# Mutating a minibinder against YbeY

The target was the rRNA maturation RNase YbeY from *Candidatus* Legionella polyplacis.

Target sequence: MKKKYYIDIQYSHKNYIPIKTKTIIFWAKLILKNLIKTAEITIKFVCPNEIIQLNYLYRKKNKITNILSFPSSISTYKKLNYQFLGDIIICTKILKIESKKIDQPFKKYLALMIIHGILHLLGFNHIEKKEKIIMKNLENKLLIKLGFKLK

Starting binder sequence: MEEELVADFAGEIKSGKEIDSERVVERVKEEARKYSTFLDIEFMPRDVMYLFAELLAENGRGEYQDKVHKLARKAAKEVLRERGDIVVSYEDD

Backbone model:
């Protein structure tokens, strides 16, 4: 079976990020290839005001967050040839702040957040302890596949 | 509404006429401009594709489903770019 991916990378309103867009696309494709046969996905980088607004409008939470995932609500009809995963929204400023706090290179931290977002779109979660371990192990495996050392 | 957009093309689909790509793009752009958030605009191509795909299949025109989806994605991205977003897409052949 042929693997087929559509990956959309979006940046709002001069929201600069010091990672080339083609690198982000390469990461997303490699992650998806390890998890699912076909996918359509959007990754969007936003400012704090935008992610707060989205968190309020769609999650009824009035607070800033580093990432939001919006899984597709459309059921998979057999008539459709696409696997709509959904949208990953990342707040660039918060990721920069957090990467400094944990003394991690921004590039590695961004890759982890993209992996994390994709796993959430696929239905993984980290509510229970077993789920956290499974998700963490998969995140680490995928980081290695992207070329990062775990330490 | 996305249903009104699909209804605009229902006659063409039922009659077997070729779907006018430019007209689809412009109509989807008109509808997308009514939304204030990029997330609502981002969902438009999926909703359009879903409604168009069902109508196409009911009339034996299912081979156009991919085309309609691509046109709707193009239209939504054009509206996002009009609003100052940078949009870069990757697609397998």
């Amino acid at each position: 079976m042929k693997k087929k991916y559509y990956i959309d990378i979006q940046y709002s309103h001069k929201n600069y990020i010091p990672i080339k867009t083609k690198t982000i696309i390469f990461w997303a494709k490699l992650i998806l290839k390890n998890l699912i046969k076909t996918a359509e996905i959007t990754i969007k980088f936003v400012c704090p005001n935008e992610i707060i607004q989205l968190n309020y409008l769609y999650r009824k939470k009035n607070k800033i967050t580093n990432i939001l995932s919006f899984p597709s609500s459309i059921s998979t009809y057999k008539k459709l040839n696409y696997q709509f995963l959904g949208d990953i929204i990342i707040c660039t400023k918060i990721l920069k702040i957090e990467s400094k706090k944990i003394d991690q290179p921004f590039k590695k931290y961004l890759a982890l957040m993209i992996i994390h977002g994709i796993l959430h779109l696929l239905g993984f979660n980290h509510i229970e302890k077993k789920e956290k371990i499974i998700m963490k192990n998969l995140e680490n495996k995928l980081l290695i596949k992207l070329g990062f050392k775990l330490k | 509404m996305e249903e009104e957009l699909v209804a605009d093309f229902a006659g063409e689909i039922k009659s077997g006429k070729e779907i006018d790509s430019e007209r689809v793009v412009e109509r989807v752009k008109e509808e997308a401009r009514k939304y204030s958030t990029f997330l609502d605009i981002e969902f438009m191509p999926r909703d359009v594709m879903y409604l168009f795909a069902e109508l196409l299949a009911e009339n034996g025109r299912g081979e156009y489903q991919d085309k309609v989806h691509k046109l709707a994605r193009k239209a939504a991205k054009e509206v996002l770019r009009e609003r100052g977003d940078i949009v870069v897409s990757y697609e397998d052949d």

All structures, and every verdict on how a mutation affected binding, came from computation rather than measurement.

## Step 1: p.Arg46Phe/p.Val87Leu/p.Val88Met

The binder's helical Arg46 rested on target Phe84. In the binder's strand, Val87 lay against target Gln10, while Val88 paired its backbone with target Ile9 and touched Thr21.

The variant ranked far worse and could not be placed reliably on the target. Larger side chains may have crowded the paired strands, but the mutations could not be judged separately.

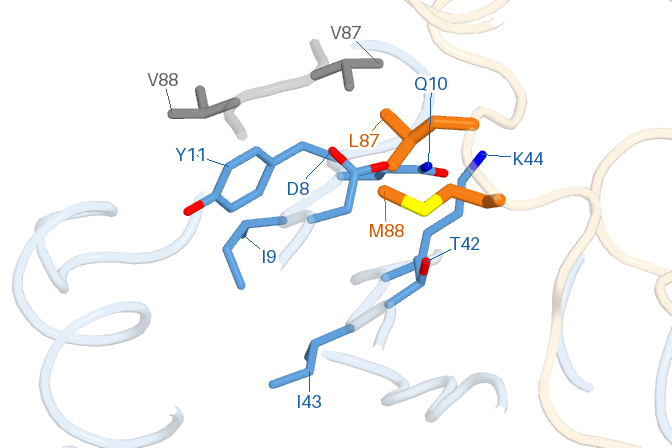
Binder p.Val88Met/p.Val87Leu, overlaid on the earlier pose near target Ile9 and Gln10, with old side chains gray, new ones orange and target residues blue. Dashes in these pictures mark polar contacts in a single prediction; only those that persist from model to model count as bonds in the text.

## Step 2: p.Ser89Asp

Ser89, in the binder's strand, hydrogen-bonded to target Tyr6 and Asp8.

The mutation was predicted to be harmful. Aspartate lost those bonds and brought its negative charge close to target Asp8, so repulsion was a likely cause.

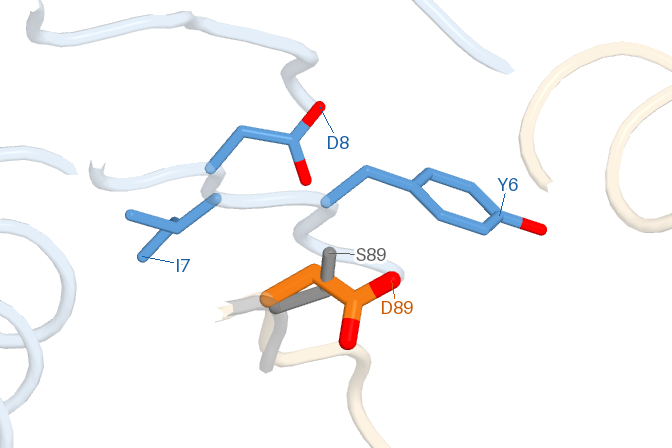
Binder p.Ser89Asp beside target Tyr6 and Asp8.

## Step 3: p.Asp92Glu

Just beyond the strand, binder Asp92 touched target Lys4, bonded to the Tyr5 backbone and formed a salt bridge with Lys29.

Glutamate was predicted to be harmless, though it was not kept. It preserved the backbone pairing and reached target Lys33 instead of Lys29, apparently trading one salt bridge for a comparable one.

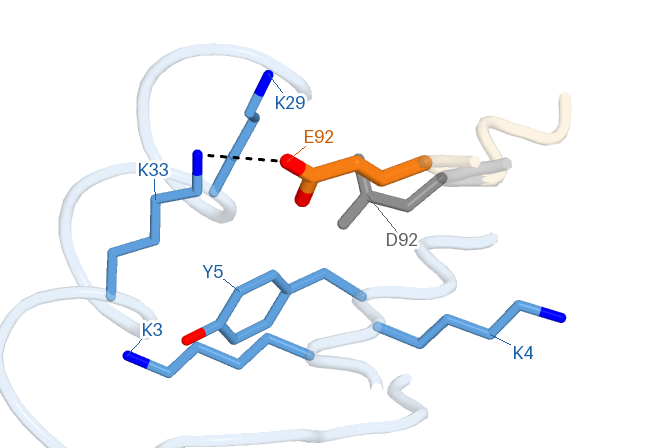
Binder p.Asp92Glu with target Tyr5, Lys29 and Lys33.

## Step 4: p.Arg46Ile/p.His69Leu/p.Tyr90Met

Binder Arg46 contacted target Phe84, and helical His69 hydrogen-bonded to target Glu40. The binder's Tyr90 paired with target Ile7, covered Ile25 and hydrogen-bonded to Lys29.

Together these mutations ranked much worse, leaving no dependable model of the complex. The loss of polar groups or of the aromatic ring could each have contributed.

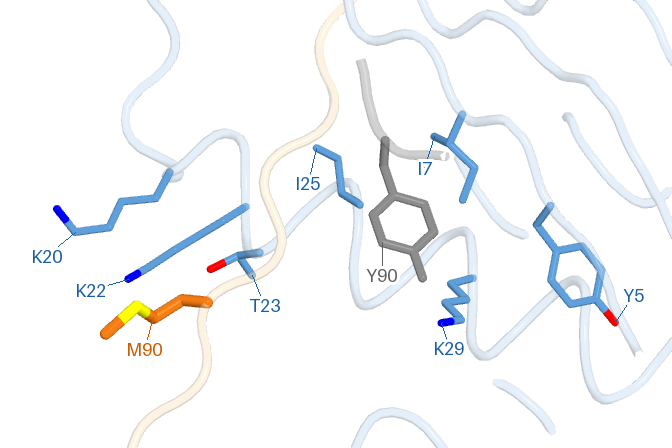
Binder p.Tyr90Met, overlaid on the earlier pose near target Ile7, Ile25 and Lys29.

## Step 5: p.Leu39Ile/p.Ile86Leu/p.Val87Ala

Binder Leu39 sat in a helix against target Leu54, Tyr58, Phe70 and Asp87. In the binder's strand, Ile86 paired with target Tyr11 and Val87 touched Gln10.

This combination ranked worse. Binder Ile39 and Leu86 retained the old contacts and added target Ile89 and Tyr16, respectively, whereas Ala87 only grazed the target strand. Reduced packing there was a plausible, unisolated cause.

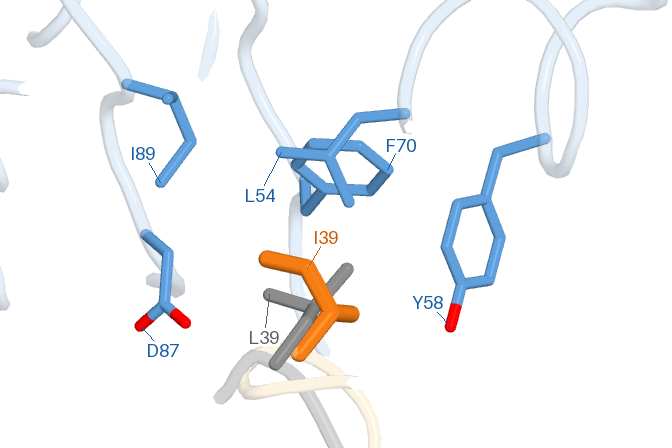
Binder p.Leu39Ile among target Leu54, Tyr58, Phe70 and Ile89.

## Step 6: p.Leu80Met

The binder's helical Leu80 only brushed target Gln10 and Lys44.

The ranking was essentially unchanged, and leucine stayed. Methionine also just skimmed target Gln10, suggesting that this marginal position accepted either hydrophobic side chain.

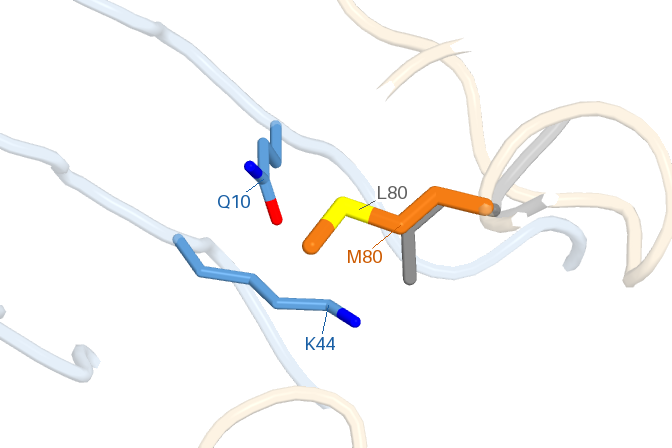
Binder p.Leu80Met near target Gln10 and Lys44.

## Step 7: p.Val87Asp

Here the binder's Val87, resting on target Gln10, was mutated alone.

Aspartate was predicted to be very harmful, and no trustworthy bound arrangement emerged. Valine favors strands and offers a nonpolar surface. Aspartate does neither, and it probably also placed unwelcome charge near target Asp8.

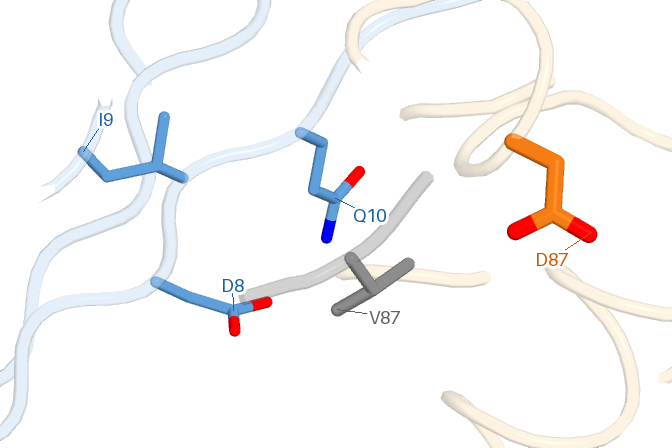
Binder p.Val87Asp, overlaid on the earlier pose beside target Asp8, Ile9 and Gln10.

## Step 8: p.Asp47Thr

Asp47, on a binder helix, made glancing contact with target Ile74.

The prediction was that threonine would be harmless. It made no persistent target contact, so little seemed to depend on this side chain. The starting sequence remained the working design.

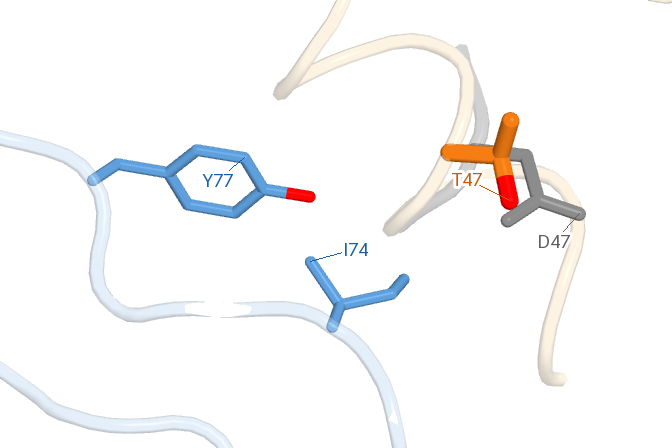
Binder p.Asp47Thr near target Ile74 and Tyr77.

## Step 9: p.Ser36Arg/p.Ala57Asp/p.Gln65Ile

Neither the binder's loop residue Ser36 nor its helical Ala57 touched the target consistently. Binder Gln65, in another helix, grazed target Lys79.

The variant ranked better and became the working design. Binder Arg36 and Asp57 still lacked lasting contacts, and Ile65 merely brushed target Leu80. Binder Arg46 gained a salt bridge with target Asp87, but this had also appeared in steps 2, 6 and 8 without benefit. The contacts did not explain the gain.

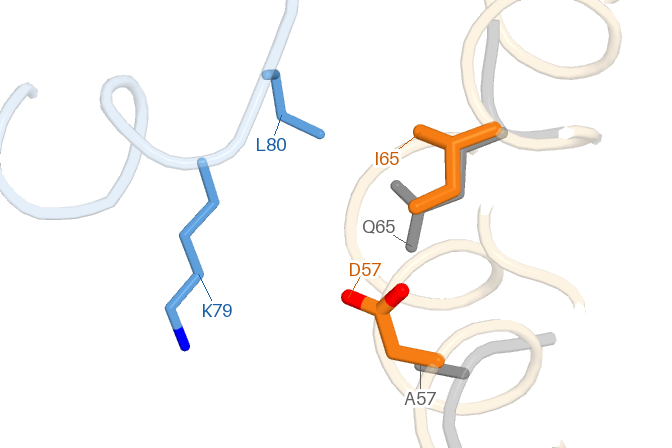
Binder p.Gln65Ile/p.Ala57Asp near target Lys79 and Leu80.

## Step 10: p.Leu39Met/p.Ile86Leu/p.Tyr90Phe

Binder Leu39 occupied the patch around target Tyr58 and Phe70, and Ile86 touched target Tyr11 and Tyr16. Binder Tyr90 lay on target Ile7 and Ile25 while hydrogen-bonding to Lys29.

The set ranked level with the working design and was not adopted. Binder Met39 added target Ile89, Leu86 left target Tyr16, and Phe90 kept its packing without the Lys29 bond. Gains and losses may have cancelled.

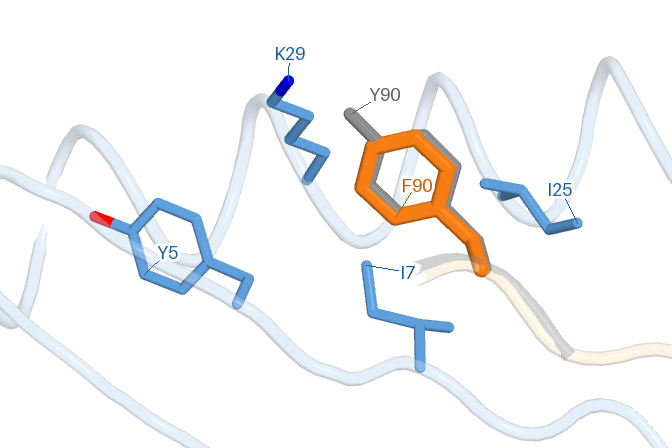
Binder p.Tyr90Phe against target Ile7, Ile25 and Lys29.

## Step 11: p.Arg73His/p.Ile86Val/p.Asp92Glu

The binder's helical Arg73 lay on target Tyr6 and formed a salt bridge with Glu40. Binder Ile86 and Asp92 paired with target Tyr11 and Tyr5, respectively.

A far worse ranking followed, with the binder's placement uncertain. Since p.Asp92Glu had been tolerated earlier, suspicion fell on the shorter, largely uncharged histidine, the smaller valine, or both.

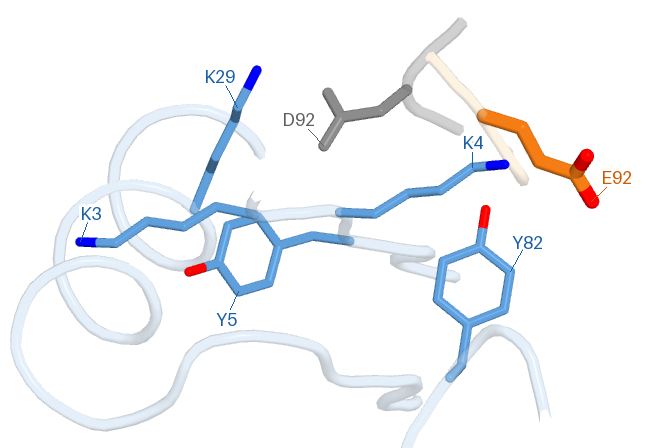
Binder p.Asp92Glu, overlaid on the earlier pose near target Lys4, Tyr5 and Lys29.

## Step 12: p.Phe43Asn/p.Asp85Ala/p.Asp92Asn

Helical Phe43 of the binder touched target Phe70. At either end of the binder's strand, Asp85 and Asp92 formed salt bridges with target Lys44 and Lys29, respectively.

These mutations were predicted to be severely harmful and gave no credible complex. Neutralizing both aspartates may have loosened the strand, although the third mutation could not be excluded.

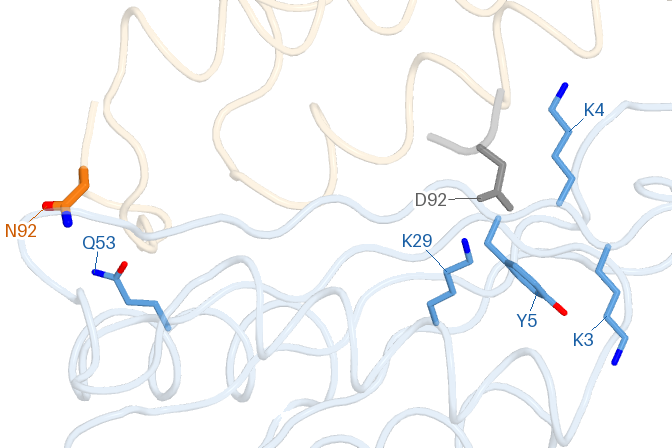
Binder p.Asp92Asn, overlaid on the earlier pose near target Lys4, Tyr5 and Lys29.

## Step 13: p.Asp85Tyr

This step changed only binder Asp85, the loop residue paired with the charge of target Lys44.

Tyrosine ranked worse. Its ring settled against target Ser12 and Lys44, but that packing apparently could not replace the salt bridge. This agreed with step 12, which had also removed the charge.

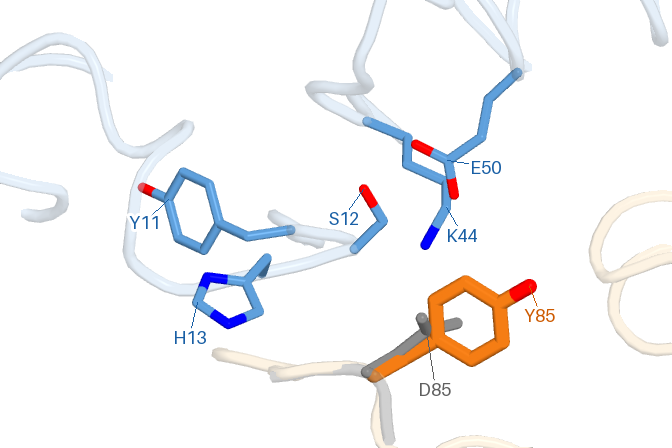
Binder p.Asp85Tyr beside target Ser12 and Lys44.

## Step 14: p.Val87Ser/p.Ser89Tyr/p.Tyr90Met

All three mutations fell in the binder's strand, where Val87 met target Gln10, Ser89 bonded to Tyr6 and Asp8, and Tyr90 covered Ile7 and Ile25.

The variant ranked far worse, and its position on the target was unresolved. No single cause could be assigned, though every variant replacing binder Val87 had now fared poorly.

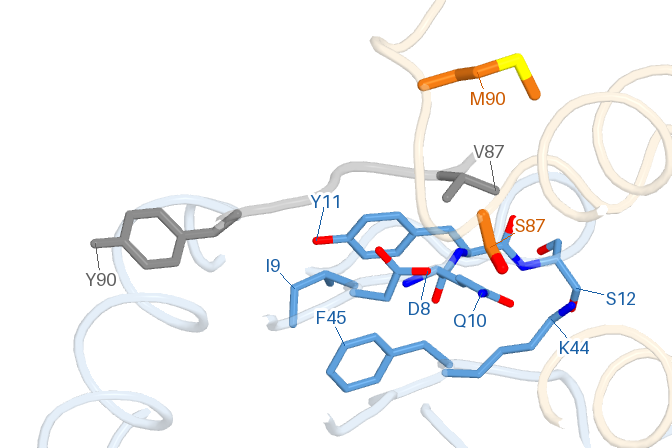
Binder p.Tyr90Met/p.Val87Ser, overlaid on the earlier pose along target Asp8 to Ser12.

## Step 15: p.Glu42Gln/p.Phe43Arg/p.Tyr50Lys

These positions shared a binder helix. Glu42 hydrogen-bonded to target Gln10 and Thr42 but lay near the like charges of target Asp8 and Asp87. Binder Phe43 touched target Phe70, and Tyr50 had no regular partner.

The trio was predicted to be helpful and entered the working design. Binder Gln42 hydrogen-bonded to target Gln10 and Asp87, Arg43 formed a salt bridge with the same aspartate, and Lys50 leaned on target Ile74. Better charge complementarity was the likely reason, though no mutation was tested alone.

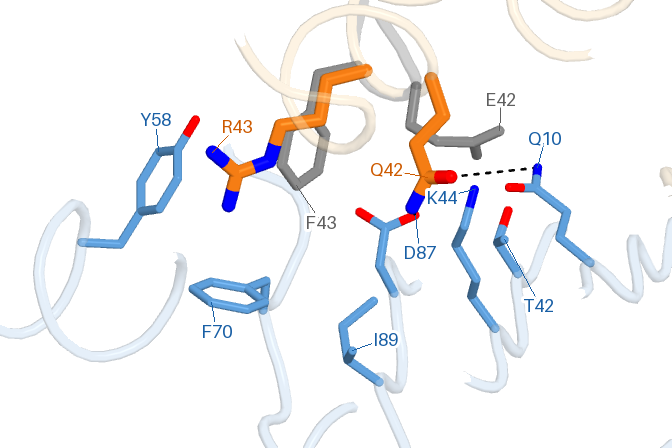
Binder p.Glu42Gln/p.Phe43Arg near target Gln10, Phe70 and Asp87.

## Step 16: p.Leu39Asn/p.Leu80Met/p.Ile86Leu

Binder Leu39 contacted target Leu54, Tyr58, Phe70 and Asp87. Binder Leu80 skimmed target Gln10 and Lys44, and Ile86 paired with target Tyr11.

The result ranked much worse. Binder Asn39 retained only target Tyr58 and Phe70, and neighboring Phe38 shifted away from target Val46 and Leu54. The other mutations preserved their contacts and had appeared in harmless variants, so a polar amide in a hydrophobic patch was the likeliest cause.

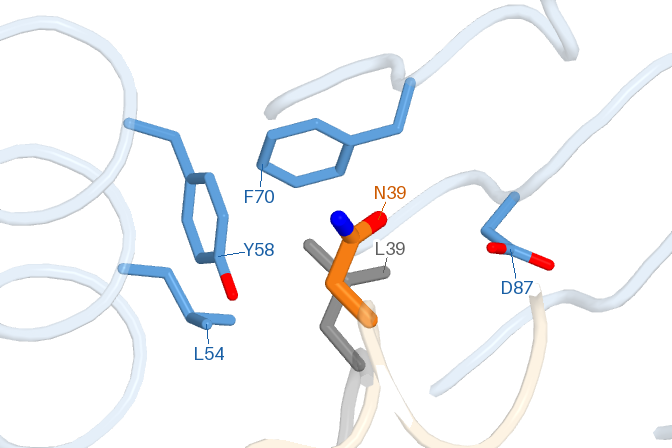
Binder p.Leu39Asn among target Leu54, Tyr58, Phe70 and Asp87.

## Step 17: p.Tyr90Phe

Binder Tyr90, whose hydroxyl bonded to target Lys29, was now mutated on its own.

Removing the hydroxyl was predicted to be harmful. Phenylalanine kept the backbone pairing and ring contacts but lost that bond, which probably mattered. In step 10, the accompanying mutations or the different background may have masked the cost.

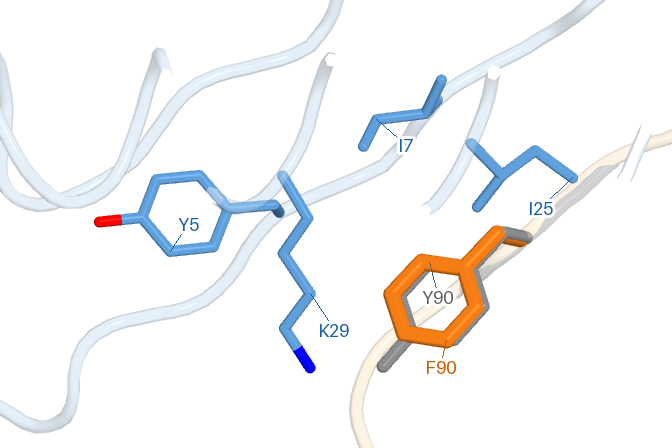
Binder p.Tyr90Phe with target Ile7, Ile25 and Lys29.

## Step 18: p.Pro45Lys

Pro45 sat within a binder helix and had no sustained contact with the target.

Lysine ranked better and was kept. It formed a salt bridge with target Glu40, while binder Phe38 and Leu39 slipped away from target Leu54. The new charge pair probably helped, as might restoring the backbone hydrogen-bond donor that proline lacks.

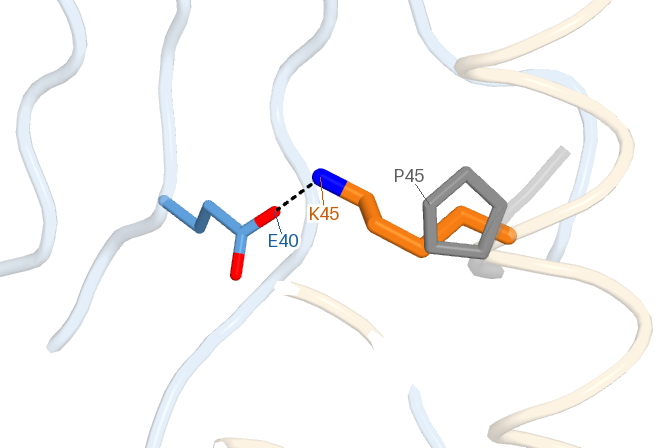
Binder p.Pro45Lys beside target Glu40.

## The final design

The best design carried the mutations from steps 9, 15 and 18. It ranked far better than the start, with a confidently predicted interface.

Final binder sequence: MEEELVADFAGEIKSGKEIDSERVVERVKEEARKYRTFLDIQRMKRDVMKLFAELLDENGRGEYIDKVHKLARKAAKEVLRERGDIVVSYEDD

In this model, binder Asp57 reached target Tyr77 and Lys79, while Arg43 rested on target Tyr58 rather than pairing with Asp87.

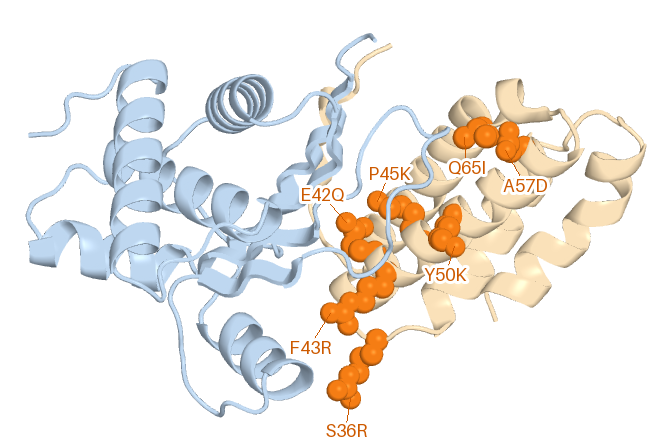
The final complex, with the target pale blue, the binder pale orange and side chains differing from the start as orange spheres.

## What the target wanted from a binder

The predictions favored a binder strand paired with target Tyr5, Ile7, Ile9 and Tyr11. Along it, they preferred valine at binder position 87, serine at 89 and tyrosine at 90. Acidic residues suited its ends: Asp85 facing target Lys44, and aspartate or glutamate at 92 near the target's lysines.

On the helices, they favored hydrophobic residues at binder positions 38 and 39, against target Ile89, Tyr58 and Phe70. Target Asp8, Glu40 and Asp87 were best met by neutral or positive partners, namely binder Gln42, Lys45, Arg46, His69 and Arg73, although only Lys45 was tested alone.

The predictions argued against acids at binder positions 87 and 89, loss of the charge at 85 or the hydroxyl at 90, and probably a polar residue at 39 or an acid at 42. Peripheral positions 47 and 80 tolerated the substitutions tried.